Fitting an antibody to a Desulfovibrio SPOR domain

The surface this antibody covered ran from the end of one helix, along a loop, to a neighbouring strand and the side of a second helix. It belonged to a SPOR domain-containing protein from Desulfovibrio, and the binder was an Fv, a pair of heavy and light variable domains. Every structure and outcome here was computed, and none was checked by experiment.

The target: MINICGTFHVHIGTFACPKEAQKLASTLVQQGFSASNPAPIHRNGHALWTVRVGSYPNIRQARSVSSSLAEQHPDVRIKPAI

The starting design: VH: QVQLQESGPGLVAPSQSLSITCTVSGFSLTDYGVNWVRQPPGKGLEWLGMITVHDLTSYNSALKSRLSISKDNSKSQVFLKMNSLHTDDTARYYCARAGPKSREYWGQGTTLTVSS VL: DIVLTQSPASLSASVGETVTITCRASGNIGSVLAWYQQKQGKSPQLLVYYASKLADGVPSRFSGSGSGTQYSLKINSLQPEDFGSYYCQHFYSELLTFGGGTKLEIK

This is the structural model for those sequences.
Amino acid sequence: MINICGTFHVHIGTFACPKEAQKLASTLVQQGFSASNPAPIHRNGHALWTVRVGSYPNIRQARSVSSSLAEQHPDVRIKPAI
Amino acid sequence: QVQLQESGPGLVAPSQSLSITCTVSGFSLTDYGVNWVRQPPGKGLEWLGMITVHDLTSYNSALKSRLSISKDNSKSQVFLKMNSLHTDDTARYYCARAGPKSREYWGQGTTLTVSS
Amino acid sequence: DIVLTQSPASLSASVGETVTITCRASGNIGSVLAWYQQKQGKSPQLLVYYASKLADGVPSRFSGSGSGTQYSLKINSLQPEDFGSYYCQHFYSELLTFGGGTKLEIK
Repeated sequence: MINICGTFHVHIGTFACPKEAQKLASTLVQQGFSASNPAPIHRNGHALWTVRVGSYPNIRQARSVSSSLAEQHPDVRIKPAI
Repeated sequence: QVQLQESGPGLVAPSQSLSITCTVSGFSLTDYGVNWVRQPPGKGLEWLGMITVHDLTSYNSALKSRLSISKDNSKSQVFLKMNSLHTDDTARYYCARAGPKSREYWGQGTTLTVSS
Repeated sequence: DIVLTQSPASLSASVGETVTITCRASGNIGSVLAWYQQKQGKSPQLLVYYASKLADGVPSRFSGSGSGTQYSLKINSLQPEDFGSYYCQHFYSELLTFGGGTKLEIK
């Protein structure tokens, strides 16, 4: 079994509107979490903005953060930082 | 009307423990995280640690074994504890509200002197 | 761990001059960098976040720039109230790091 070694992000959500993504990222930082400034990604020719927290050095730390955010953000997912 | 105020012992002997309380008003600890920062006389800022709205804590790796941060949301208080004090721990200690794009709020700080 | 190296450590300038302070990160920090101003005897105050965004109430003579590992704070047309210490700051994985500081003094 191949384990992903390295850092992890906690993905909160994906938005079509960059202002909504920026507002959520700001709220997460106010709450003490390390949200990045949202950057565009492209999917099927459209620009989308992801909101994520991290990076974390191990999955246990990412899981702790993900669990604390899951009630308000039910789509939260842990993803490797590639 | 946002305020943070630090309250601590002022003078402590080496090897003893520090306890500082940050009392906040004008906002809720369920809405904002809090950072602890210190500044030795004439020197730069050193981050100590933080607590999120969900009680997750993070600490400066060089100090982690000596630090503990906790809070009581109902009392609007955040607590910093530090064990095994040295004279190098002499500094002004601040608590500061987290926030990315509005004016960050800092307390005025409280001075700790660690001296025999 | 990310280390932030500021330069210069101190700087003398006259009112009306333009100055630039730099902050170098030991690794790519993705523009997650803030600048703080601390006047003598006062608590630090946020000036810039995400490398280039001004905090509320900060005069437009302040500007931040940079990407990757290299960042700068520029102060155009210095005013008497701009003298003091300046710190860069990075926040990642709920870990926070300050640079060593730059003291800006009146010439």

Residues are numbered sequentially along each chain, and binder residues are labelled heavy or light. At the start, the heavy chain covered the target's helix end around Gln30 and Gln31 and reached across Phe33 to Val65 and Ser68. The light chain followed the target's loop from Phe33 to Asn37 and met its strand at Ser55 and Tyr56. Each mutant was compared with the working design, meaning the best one so far.

The first mutant, light Ser93Asp, was predicted to bind more loosely than the working design. In the light chain's third binding loop, CDR-L3, serine had hydrogen bonded through its backbone to the target's Ser34, bonded to the backbone of Ser55 and rested against Tyr56. Aspartate kept all of this, so the contacts did not explain the loss. Partly burying a negative charge may have carried a cost. Serine stayed.

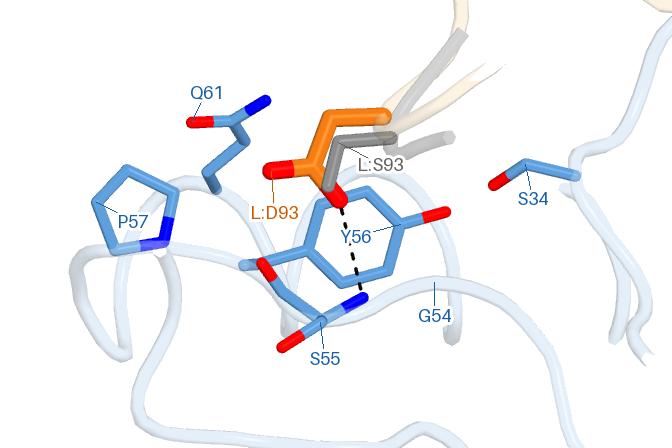
Light Ser93Asp near the target's Ser34, Ser55 and Tyr56, with the old side chain in gray, the new one in orange and target residues in blue. The close-ups each come from a single predicted structure, whose polar contacts are dashed; the discussion ignores those that don't recur across predictions.

With light Leu95Thr, the modelled complex formed about as readily as before. Neither side chain made lasting contact with the target, which probably explained why a smaller, more polar residue mattered so little. Leucine was retained.

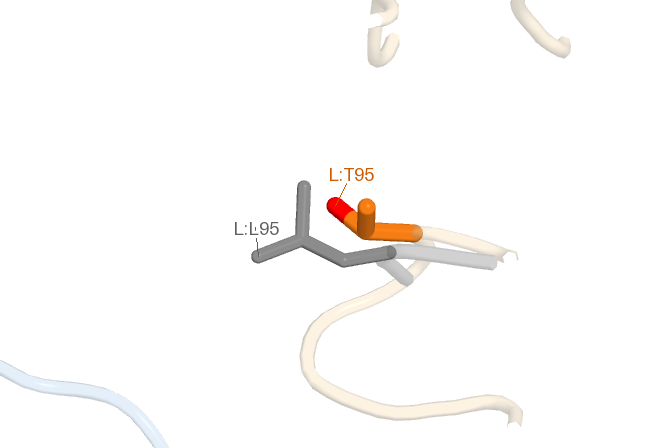
Light Leu95Thr, with no target residue close enough to be drawn.

The takeaway for heavy Val53Gln was that predicted binding deteriorated sharply. In CDR-H2, valine had lain against the target's Gln31, and their backbones had shared a hydrogen bond. The mutant could not be placed on the target reliably, so its contacts were unknown. Compact, branched valine may have steadied the backbone in a way that long, flexible glutamine could not, and it remained in place.

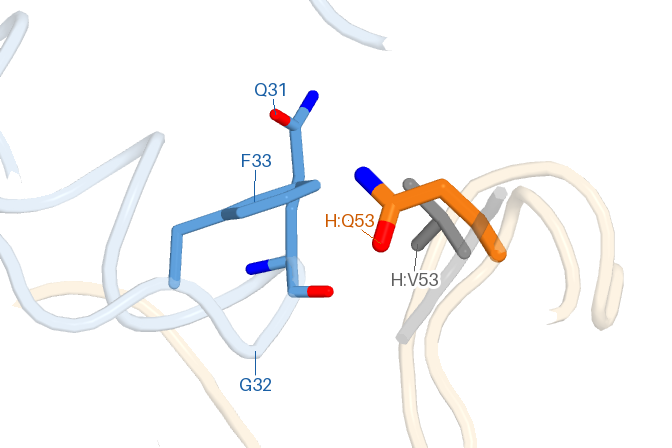
Heavy Val53Gln, laid onto the earlier design's pose, beside the target's Gln31, Gly32 and Phe33.

The short version for heavy Met50Ser was likely no change in predicted binding. Methionine had touched the target's Gly32 from the base of CDR-H2, while the shorter serine made no persistent contact. That touch apparently contributed little, and the mutation was not adopted.

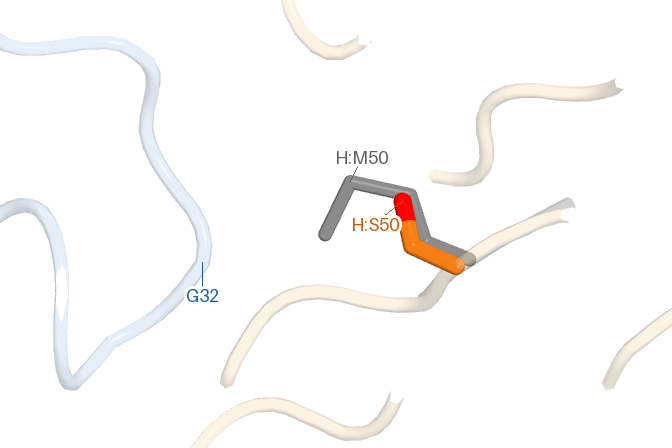
Heavy Met50Ser beside the target's Gly32.

As far as computed binding went, heavy Gly33Asn was severely detrimental. This CDR-H1 glycine had formed a backbone-to-backbone hydrogen bond with the target's Gln30, and with asparagine no dependable binding arrangement emerged. Glycine lets backbones approach closely and can adopt angles that other residues resist, so a side chain plausibly spoiled that fit. Glycine was kept.

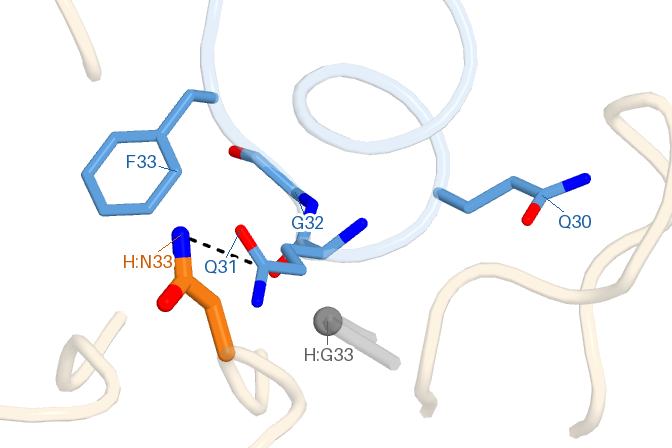
Heavy Gly33Asn near the target's Gln30, Gln31, Gly32 and Phe33.

Next door came heavy Tyr32Gln, and the resulting antibody was predicted to be a far looser binder. Tyrosine had leaned on the target's Gln30, whereas the mutant's position on the target was uncertain. An aromatic ring offers a broad, rigid face to a glutamine side chain and may also brace its own loop. The replacement probably did neither, and tyrosine stayed.

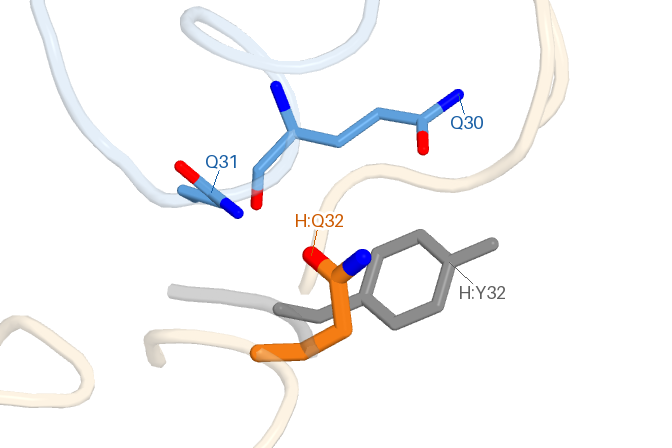
Heavy Tyr32Gln, laid onto the earlier design's pose, beside the target's Gln30 and Gln31.

Upon heavy His54Glu, the complex was predicted to form much less readily. In CDR-H2, histidine had nestled against the target's Phe33 and Ser68 and hydrogen bonded to the Ser68 backbone. No trustworthy model of the bound mutant was obtained. Glutamate has no ring to set against phenylalanine and, when charged, cannot donate a hydrogen bond to a backbone carbonyl, either of which could have mattered. Histidine remained.

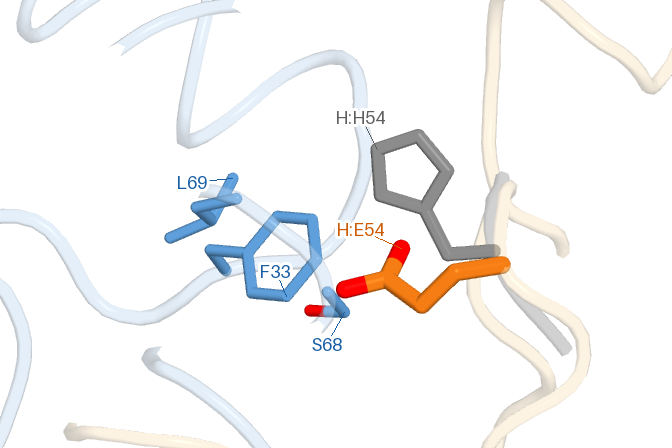
Heavy His54Glu, laid onto the earlier design's pose, near the target's Phe33, Ser68 and Leu69.

For heavy Leu56Thr, predicted binding held roughly steady. Further along CDR-H2, leucine had covered the target's hydrophobic Phe33 and Val65, while threonine only grazed Phe33 and Ser68. Elsewhere, light Tyr92 gained a hydrogen bond to the target's Ser55. Either leucine's packing was dispensable or the new bond made up for it. The working design kept leucine.

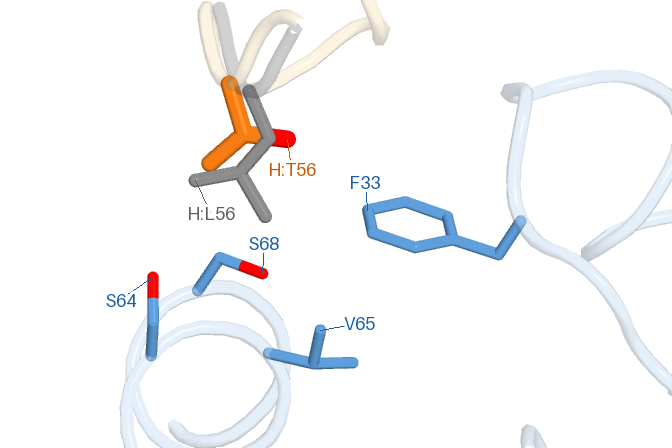
Heavy Leu56Thr near the target's Phe33, Ser64, Val65 and Ser68.

Light Ser93Val likely meant worse binding, according to the prediction. Valine still touched the target's Tyr56 but lost serine's hydrogen bonds to Ser34 and the Ser55 backbone, although heavy Leu56 picked up contact with the target's Ser68. Taken with the aspartate mutant, this suggested that the site suited a small, uncharged, polar side chain. Serine again stayed.

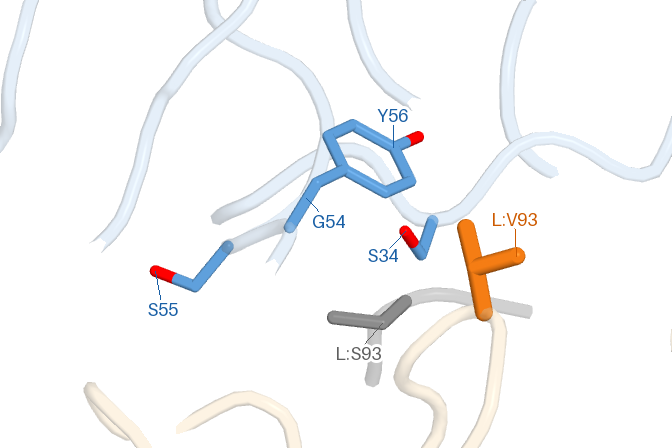
Light Ser93Val near the target's Ser34, Gly54, Ser55 and Tyr56.

Heavy Leu56Trp was detrimental to modelled binding. Tryptophan spread along the target's second helix, touching Gln61, Ser64 and Val65 and hydrogen bonding to Ser64. It gave up leucine's contact with the target's Phe33, however, and light Ser93 came away from the target's Tyr56. Since the smaller threonine had been tolerated, the ring's bulk may have disturbed how the antibody sat. The mutation was dropped.

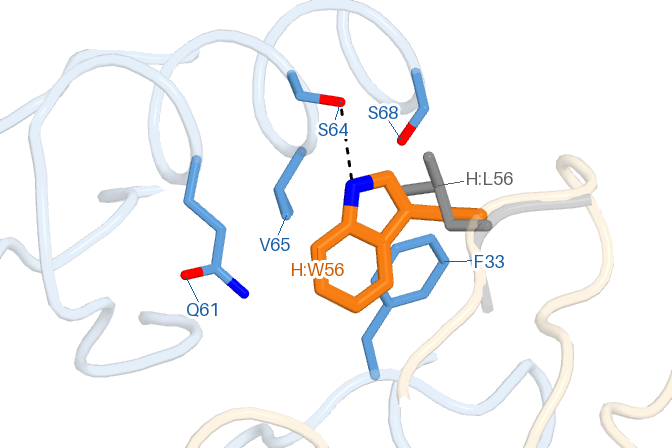
Heavy Leu56Trp near the target's Phe33, Gln61, Ser64, Val65 and Ser68.

Heavy Met50His gave an antibody expected to bind about as tightly as the working design. Histidine preserved methionine's contact with the target's Gly32 and added a hydrogen bond to its backbone. Heavy Leu56 also reached the target's Ser68, and light Tyr92 bonded to Ser55, but light Ser93 lost its backbone bond to Ser34 and its contact with Tyr56. These shifts may have cancelled out, or, as serine had suggested, the position simply mattered little. Methionine was retained.

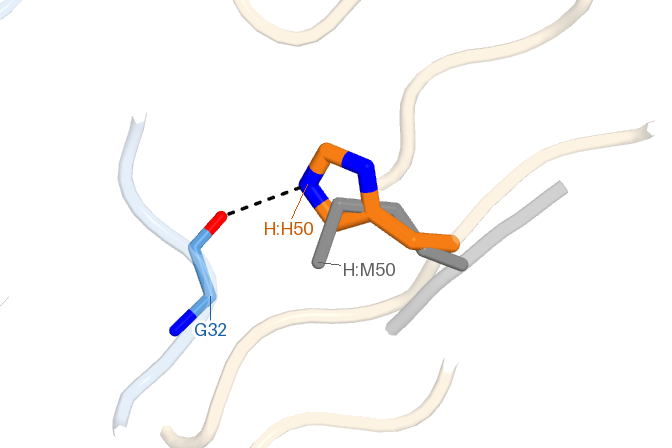
Heavy Met50His beside the target's Gly32.

Upon light Glu94Gln, the modelled complex formed more readily. This CDR-L3 glutamate had lain against the target's Phe33, Ser34 and Tyr56, hydrogen bonding to Tyr56 and to both the side chain and backbone of Ser34. Glutamine kept those bonds and the packing on both rings, added a bond to the target's Gly32 backbone and engaged Ser34 through its own backbone. Light Phe91 also met the target's Gly32, and light Tyr92 bonded to Ser55. An amide has nearly the shape of a carboxylate but is uncharged and can donate hydrogen bonds, which probably suited these backbone groups and aromatic rings better. The mutation joined the working design.

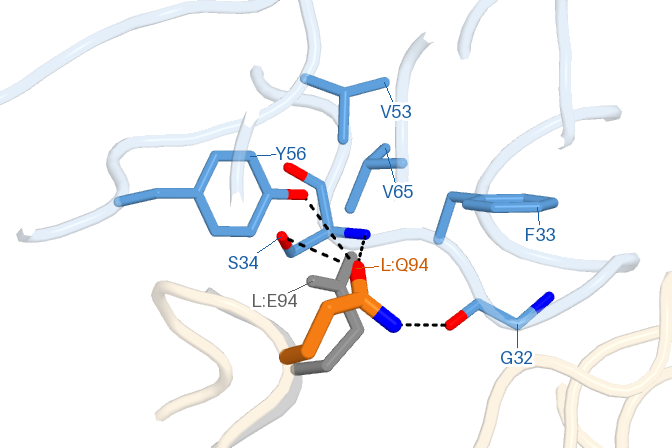
Light Glu94Gln among the target's Gly32, Phe33, Ser34, Val53, Tyr56 and Val65.

The takeaway for light Val32Asn was that predicted binding improved. In CDR-L1, valine had made no consistent contact. Asparagine settled against the target's Ser36 and hydrogen bonded to it, while light Lys53 gained a bond to the target's Asn37. A short amide seemed a better partner than a hydrocarbon for this polar stretch of loop. It was carried forward alongside light Gln94.

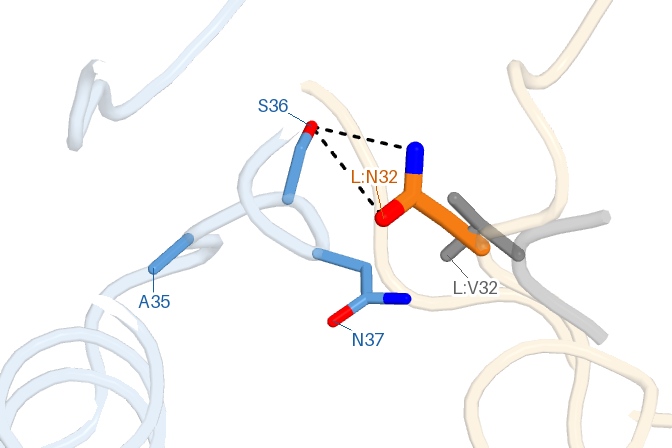
Light Val32Asn near the target's Ala35, Ser36 and Asn37.

For heavy Leu56Phe, the computed verdict was likely worse binding. Where leucine had covered the target's Phe33 and Val65, phenylalanine lay against Ser64 and Val65. Like tryptophan, it shifted toward the helix and away from the loop, supporting the idea that aromatic rings fitted poorly here. Leucine stayed.

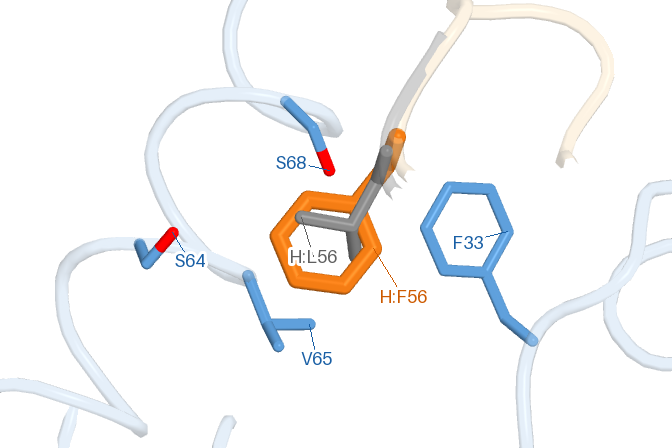
Heavy Leu56Phe near the target's Phe33, Ser64, Val65 and Ser68.

As far as predicted binding went, heavy Lys101Tyr was beneficial. This CDR-H3 lysine had only brushed the target's Ser26, whereas tyrosine rested on Val29 in the same helix. Neighbouring heavy Pro100 traded contact with the target's Ser26 and Val29 for Gln30, and light Phe91 let go of the target's Gly32. A ring probably covered the hydrophobic valine better than a flexible, charged chain could. The mutation was kept.

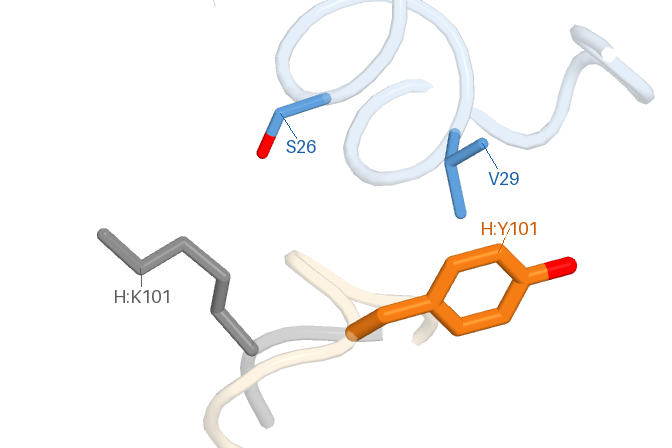
Heavy Lys101Tyr near the target's Ser26 and Val29.

The best design overall combined light Glu94Gln, light Val32Asn and heavy Lys101Tyr. It was predicted to bind far better than the start, and its interface was modelled with confidence. In that model, light Asn32 still touched the target's Ser36, though their hydrogen bond was no longer evident.

The final design: VH: QVQLQESGPGLVAPSQSLSITCTVSGFSLTDYGVNWVRQPPGKGLEWLGMITVHDLTSYNSALKSRLSISKDNSKSQVFLKMNSLHTDDTARYYCARAGPYSREYWGQGTTLTVSS VL: DIVLTQSPASLSASVGETVTITCRASGNIGSNLAWYQQKQGKSPQLLVYYASKLADGVPSRFSGSGSGTQYSLKINSLQPEDFGSYYCQHFYSQLLTFGGGTKLEIK

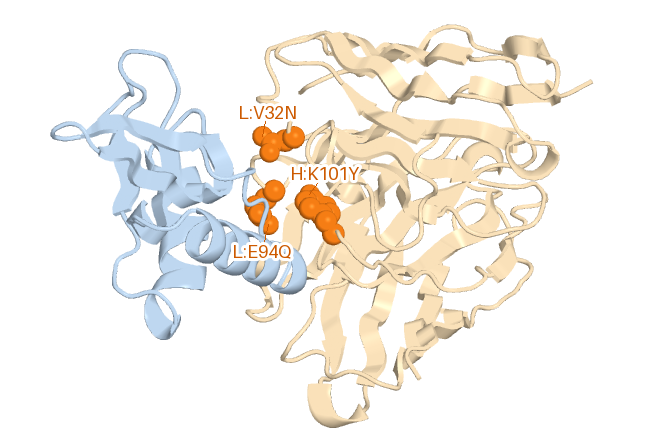
The whole final complex, with the target in pale blue, the binder in pale orange and side chains that differ from the start as orange spheres.

For this target, the predictions favored a close fit around its Gln30, Gln31 and Phe33, supplied by an aromatic ring at heavy Tyr32, no side chain at heavy Gly33, a compact one at heavy Val53 and a hydrogen-bonding ring at heavy His54. The single replacement tried at each was very costly. Along the target's loop and strand, they favored uncharged polar partners: a small hydroxyl at light Ser93 and amides at light Gln94 and light Asn32. The target's Val29 was better served by the ring of heavy Tyr101 than by lysine.

Heavy position 50 and light position 95 tolerated the changes tried, and heavy position 56 accepted leucine or threonine. The predictions argued against aromatic bulk at heavy 56, valine at light 93, and negative charge at heavy 54, light 93 or light 94, all close to the target's Phe33 or Tyr56.